# Mutating a minibinder against ribosomal protein uS4

The target, small ribosomal subunit protein uS4 from Methanocorpusculum labreanum: MGYPGKNTKQYSSPKRRFEKSRIESERVLAITYGLRNKREIWRATEVLRKHRSGAREVLAMTSSIGEAPKTIARRDELVGTLQRYGLLGPDAAMDNILSLKVEDILERRLQTIVYRKGLARSPKQARQLITHGHIAINGQRVSVPSYMVSIAEEAGIMYYATSSLGDEANGERQRIMNQRA

The starting binder, 67 residues long: MDEEIKEFVLFQLKDFLGKKYSDETINEIYNRTLEELEKSDKEEFSKEDVLDVISKVYKEWLKEQNQ

Computed backbone of the complex, before any changes:
Amino acid sequence: MGYPGKNTKQYSSPKRRFEKSRIESERVLAITYGLRNKREIWRATEVLRKHRSGAREVLAMTSSIGEAPKTIARRDELVGTLQRYGLLGPDAAMDNILSLKVEDILERRLQTIVYRKGLARSPKQARQLITHGHIAINGQRVSVPSYMVSIAEEAGIMYYATSSLGDEANGERQRIMNQRA
Amino acid sequence: MDEEIKEFVLFQLKDFLGKKYSDETINEIYNRTLEELEKSDKEEFSKEDVLDVISKVYKEWLKEQNQ
């Protein structure tokens, strides 16, 4: 105990904490992907953990009982889902799931894909365009930036039919086209 | 314990279980999770480490409900 007026935390006390390098990585990821806050990364982290956990379970089943029908069904469901969402290639193995990173999850957000396709100048603008109803998937407006885009849907992402950005004469559309060209 | 770990645990529990369980139940699982983390020899955790602890604690809690 110190003297009157000392109100600082004891720095020598053990604390449970996150690794510092991972905290800085989250800051960089939030900036890179135009995310509102660290909670959006936290959701992607849980998605990744679930996929990795499922892969470890299938590998353990394979080691225990081989390629029984139950093991194959679990593997095919997991792999098929990840392939549908563009997280695995058509020839990927179970070990490829264990190599996935949170960035791979973030790349499949509608926000990210709108930016990658050149429909927005930045990931932050992509978020604005989505929330304001300027983006459609196969003609249907989607206003959720975190929407996970399947491979089948990717080609169908465009400006919504009545969006002013669908007009190439629009000033902001011109700015997007110039910056993304 | 660092406040960011507490914030992360509570967020994940509410995101994962908030539609299934009352706030009272979530708080119980939250407290058990923090206790489990305090038992660890590790001072620094990855997010996956903490998520794995959450999963372990929830699985154990479920077994108790089925007795």
């Amino acid at each position: 105990m110190g003297y009157p007026g000392k109100n600082t935390k004891q720095y020598s006390s053990p604390k449970r904490r996150f690794e510092k390098s991972r905290i800085e990585s989250e800051r960089v990821l939030a900036i890179t992907y135009g995310l509102r806050n660290k909670r959006e990364i936290w959701r992607a982290t849980e998605v990744l953990r679930k996929h990795r956990s499922g892969a470890r379970e299938v590998l353990a089943m394979t080691s225990s009982i081989g390629e029984a029908p139950k093991t194959i069904a679990r593997r095919d469901e997991l792999v098929g889902t990840l392939q549908r969402y563009g997280l695995l290639g058509p020839d990927a193995a179970m070990d490829n799931i264990l190599s996935l990173k949170v960035e791979d999850i973030l790349e499949r957000r509608l926000q990210t894909i709108v930016y990658r396709k050149g429909l927005a100048r930045s990931p932050k603008q992509a978020r604005q365009l989505i929330t304001h109803g300027h983006i459609a998937i196969n003609g249907q407006r989607v206003s959720v930036p975190s929407y996970m885009v399947s491979i089948a849907e990717e080609a169908g992402i465009m400006y919504y039919a009545t969006s002013s950005l669908g007009d190439e004469a629009n000033g902001e559309r011109q700015r997007i086209m110039n910056q993304r060209a | 314990m660092d406040e960011e770990i507490k914030e992360f645990v509570l967020f994940q529990l509410k995101d994962f279980l908030g539609k299934k369980y009352s706030d009272e139940t979530i708080n119980e699982i939250y407290n058990r999770t923090l206790e489990e983390l305090e038992k660890s020899d590790k001072e620094e955790f990855s997010k996956e480490d903490v998520l794995d602890v959450i999963s372990k604690v929830y699985k154990e809690w479920l077994k108790e409900q089925n007795q």

The site combines a target loop, P14 to K20, with a helical surface. It is rich in arginine, but also offers aromatic F18 and W42 and acidic E26 and E46. The binder meets the loop with its N-terminus and the stretch from the end of helix 2 to helix 3, while helices 1 and 3 cover the helical surface.

Every structure and binding effect here is computed, not measured. Below, residues are the binder's unless marked as the target's.

## D2E, Q12M, E38D and F45L

With D2E, Q12M, E38D and F45L built in, the target is predicted to find the binder a far tighter partner.

Near the N-terminus, E2 keeps the backbone hydrogen bond to target R16 and also reaches target P14 and the F18 backbone. In helix 1, M12 trades a hydrogen bond to the target's W42 backbone for packing against target W42 and E46. D38, in helix 2, loses the salt bridge to target R16 but keeps its backbone bond, and loop residue L45 does what phenylalanine did. The added packing may help, though no mutation can be credited alone. All four carry forward.

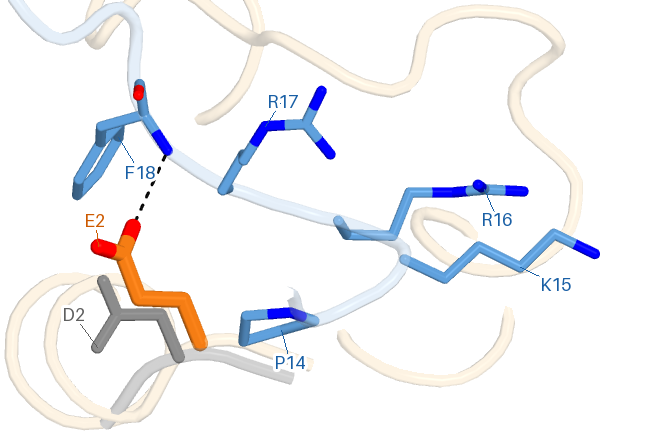
D2E beside target P14 to F18, with the old side chain gray, the new one orange and the target blue. Dashes in these pictures mark polar contacts in a single prediction; only those that persist from model to model count as bonds in the text.

## K47Q and E48P

Per the model, K47Q with E48P probably impairs recognition severely.

Both sit early in helix 3. Q47 replaces the salt bridge to target E26 with a hydrogen bond and leaves target W42. P48 gives up salt bridges to target R52 and R56 and finds no lasting contact. Proline may also distort the local backbone. Neither is kept.

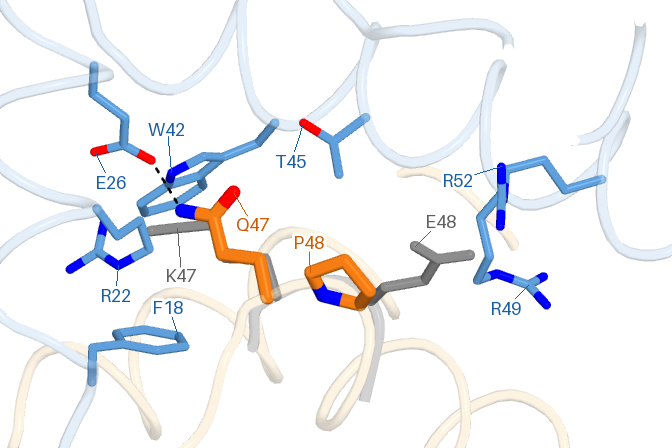
K47Q and E48P with target F18, R22, E26, W42, R49 and R52.

## K47Q and S55E

My guess from the model is that K47Q with S55E leaves binding about unchanged.

Q47 again hydrogen-bonds to target E26, and here to target T45 too. Farther along helix 3, E55 forms a salt bridge with target R49, which serine only grazed. Since glutamine is tolerated here, proline is the likelier culprit in the previous mutant. This pair is also set aside.

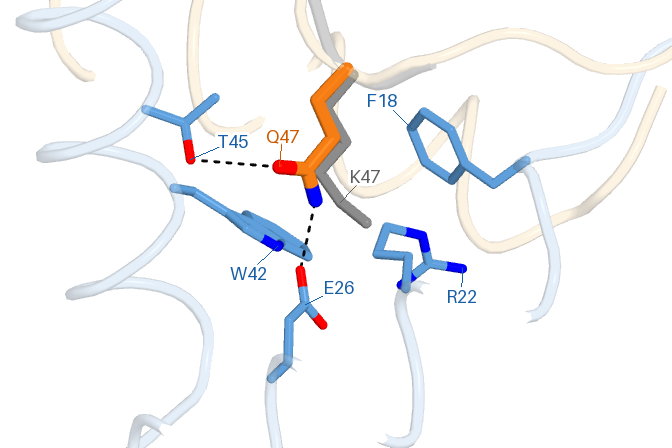
K47Q among target F18, R22, E26, W42 and T45.

## L37W, L45W, L51Y and S55E

Together, L37W, L45W, L51Y and S55E are predicted to make the binder far less potent.

Beforehand, the L37 and L45 backbones hold the target loop, and L51 rests on target T45, E46 and R49. The mutant cannot be placed reliably, so there are no new contacts to read. The large aromatics may crowd the fold or the interface. All four are dropped.

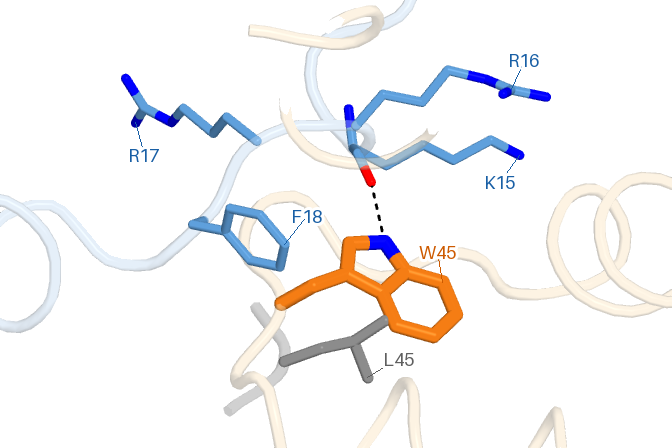
L45W beside target K15, R16, R17 and F18.

## F16K and K47Q

The modeled complex suggests that F16K with K47Q tightens binding relative to the best design so far.

F16, in helix 1, lies against target E46. Lysine keeps that contact and adds a salt bridge, despite the nearby positive charge of target R49. Q47 again swaps its salt bridge for a hydrogen bond. Pairing with the acid plausibly explains the gain, although F16K is not tested alone. Both carry forward.

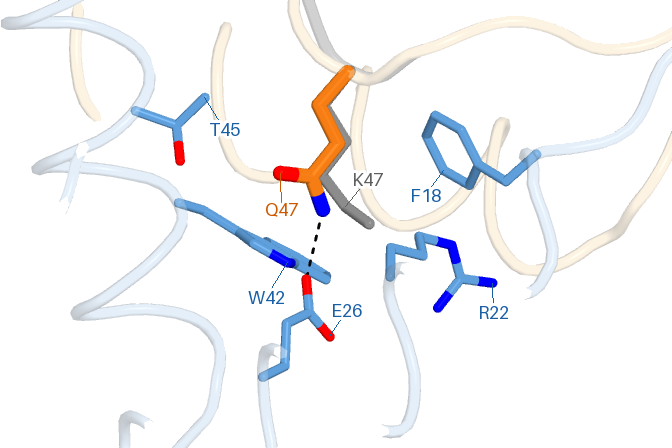
K47Q with target F18, R22, E26, W42 and T45.

## I5M and L51S

If I5M and L51S go in, the target is expected to find the binder much the same partner.

In helix 1, M5 covers target R16, R17 and F18 as isoleucine did. In helix 3, the smaller S51 loses target T45 but hydrogen-bonds to target E46. Elsewhere, the N-terminus gains target Q10 while helix 1 sheds some packing, so the changes may cancel. Neither is kept.

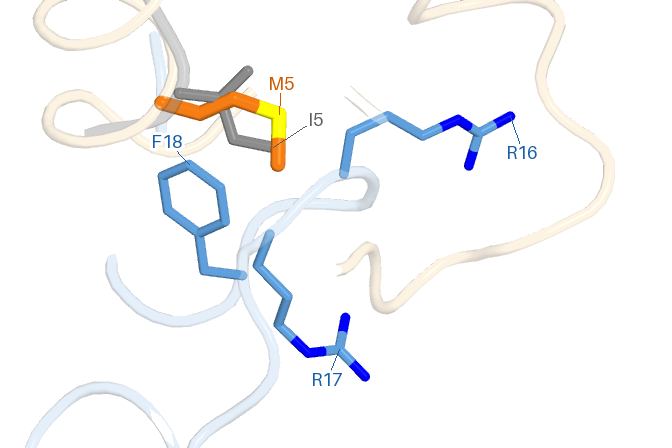
I5M against target R16, R17 and F18.

## Q47L

According to the model, Q47L probably enhances recognition of the target.

Leucine gives up the hydrogen bond to target E26, keeps target F18 and R22, and adds target W42 and T45. A nonpolar side chain seems to fit these aromatic neighbors better than glutamine does. L47 carries forward.

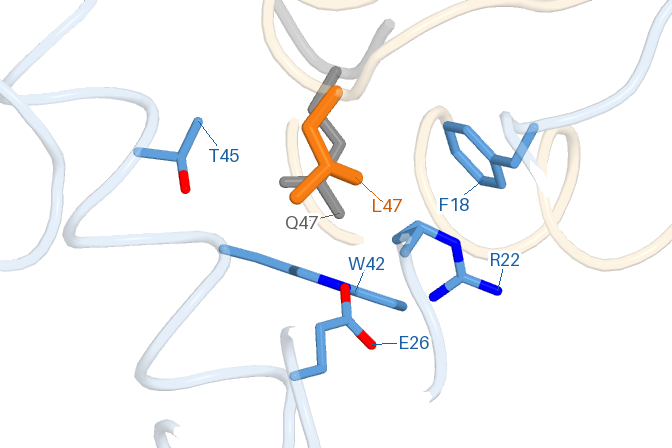
Q47L among target F18, R22, E26, W42 and T45.

## F8H, D38E, L47Q and S55E

My reading of the prediction is that F8H, D38E, L47Q and S55E together weaken binding greatly.

H8, in helix 1, still touches target F18 and W42, but with a smaller, more polar ring. Q47 loses target F18 and R22, reversing a favorable mutation. E38 reaches target P4, and E55 pairs with target R49, while K16 loses its salt bridge to target E46. Poorer aromatic packing is a reasonable suspect, but the blame cannot be divided. None is kept.

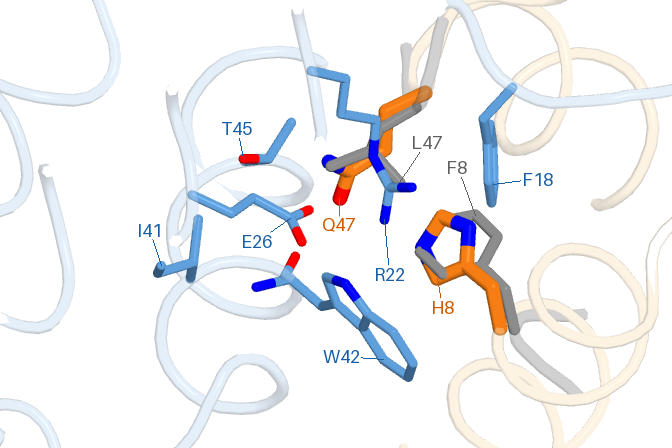
L47Q and F8H with target F18, R22, E26, I41, W42 and T45.

## M12V and E48M

M12V with E48M leaves the binder's computed potency about where it was.

The shorter V12 keeps target E46 but loses target W42. M48 exchanges salt bridges with target R52 and R56 for packing against target L48, while staying on target R49. Those bridges therefore look replaceable, though a gain at one position could mask a loss at the other. The best design so far stands.

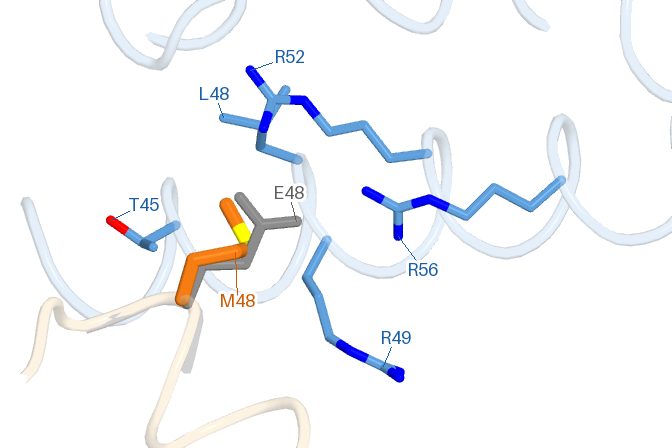
E48M beside target T45, L48, R49, R52 and R56.

## L47D and E48M

The modeled complex suggests that L47D with E48M tightens binding slightly.

D47 abandons leucine's aromatic contacts and forms a salt bridge with target R22, at the price of sitting near the like-charged target E26. M48 again lies against target L48 and R49, this time with M12 in place. Either mutation could supply the small gain, and both carry forward.

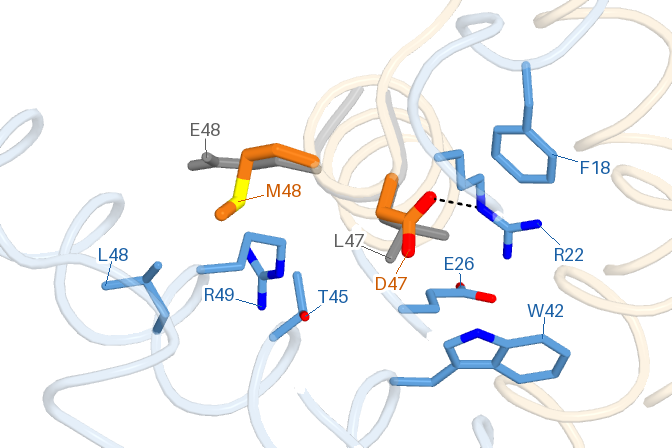
L47D and E48M with target F18, R22, E26, W42, L48 and R49.

## D41E, D47K, M48E and S55E

Engineer in D41E, D47K, M48E and S55E, and the target is predicted to find a far looser partner.

Loop position 41 has no stable target contact either way. K47 pairs with target E26 but sits near positive target R22. E48 regains the bridges to target R52 and R56 and loses target L48. E55 pairs with target R49 but approaches negative target E46. Repulsion and lost packing may outweigh the added salt bridges, though the contacts hardly explain so large a drop. All four are discarded.

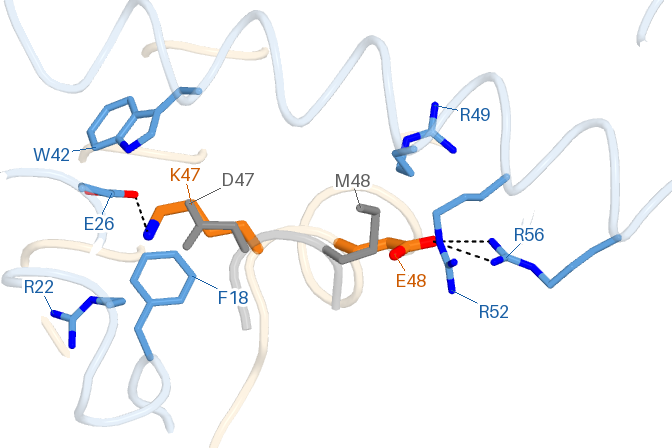
D47K and M48E with target R22, E26, W42, R49, R52 and R56.

## D38E and L62W

Per the model, D38E with L62W probably damages recognition badly.

D38 holds target R16 through its backbone, and L62, late in helix 3, has no persistent target contact. The mutant has no trustworthy placement, so contacts cannot explain the result. Neither is kept.

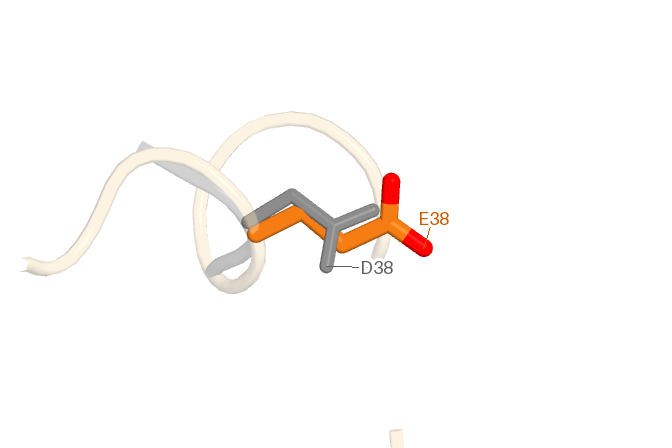
D38E, with the old binder overlaid on the new pose and no target residue near enough to draw.

## D47E

Going by the model, I expect D47E to weaken binding.

The longer side chain reaches target F18 and hydrogen-bonds to target W42 and T45. However, it loses the salt bridge to target R22 and stays close to target E26. An acid here seems worthwhile only when its geometry lets it pair with the arginine. D47 stays.

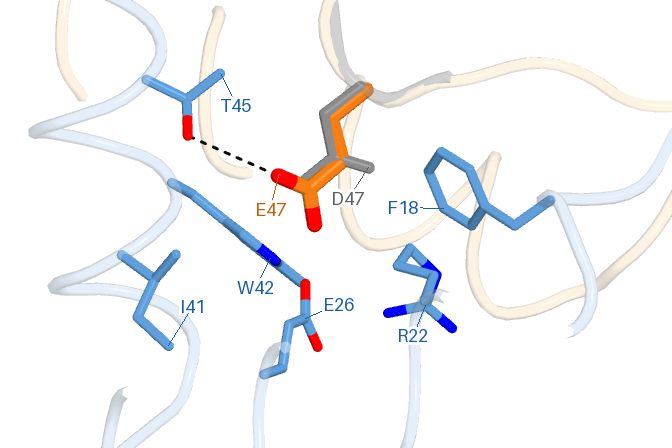
D47E among target F18, R22, E26, I41, W42 and T45.

## I5Y

I5Y is predicted to render the binder far less potent.

Tyrosine hydrogen-bonds to target R16 but loses target R17. Meanwhile, E2 loses its hydrogen bonds to the target's R16 and F18 backbone. Methionine preserved the contacts at position 5, so the bulky, rigid ring probably displaces the N-terminus from the loop. I5 stays.

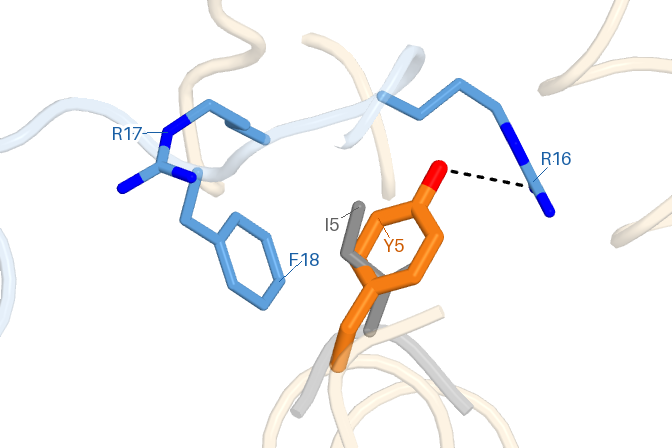
I5Y against target R16, R17 and F18.

## The final design and what the target wants

The best design overall is the one reached with L47D and E48M: MEEEIKEFVLFMLKDKLGKKYSDETINEIYNRTLEELDKSDKEELSDMDVLDVISKVYKEWLKEQNQ

It differs from the start by D2E, Q12M, F16K, E38D, F45L, K47D and E48M. It is predicted to bind far better, with a confidently modeled interface.

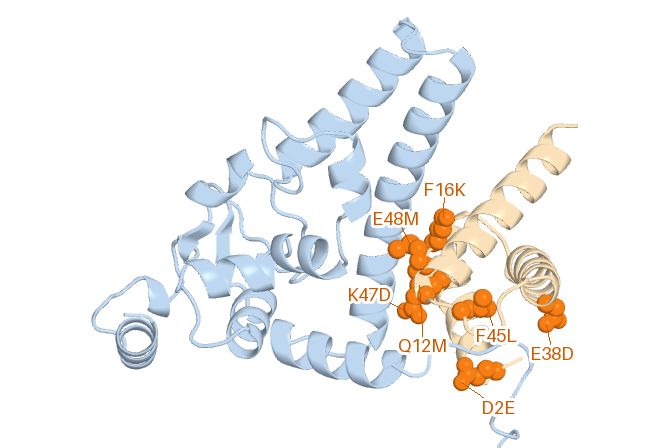
The whole final complex, with the target pale blue, the binder pale orange and side chains changed from the start as orange spheres.

The predictions favor holding the target's R16 to E19 stretch through the binder's backbone at positions 2, 37, 38, 40, 43 and 45, with an aliphatic residue at 5. The target's F18 and W42 are covered by nonpolar side chains: I5, F8, F11, M12 and V50.

Around that core, the favored design places lysine at 16 against target E46, and acids at 4, 7, 15, 43, 44 and 52 against the target's basic residues. Position 47 can take leucine for packing or aspartate for target R22, the latter tested only alongside methionine at 48.

The predictions argue against tyrosine at 5 and against lengthening D47 to glutamate. Proline at 48, histidine at 8, a return to glutamate at 38, and large aromatics at 37, 45, 51 or 62 are suspect, though only from combined mutations. An extra salt bridge is no guarantee: E55 repeatedly pairs with target R49, yet no mutant carrying it improves predicted binding.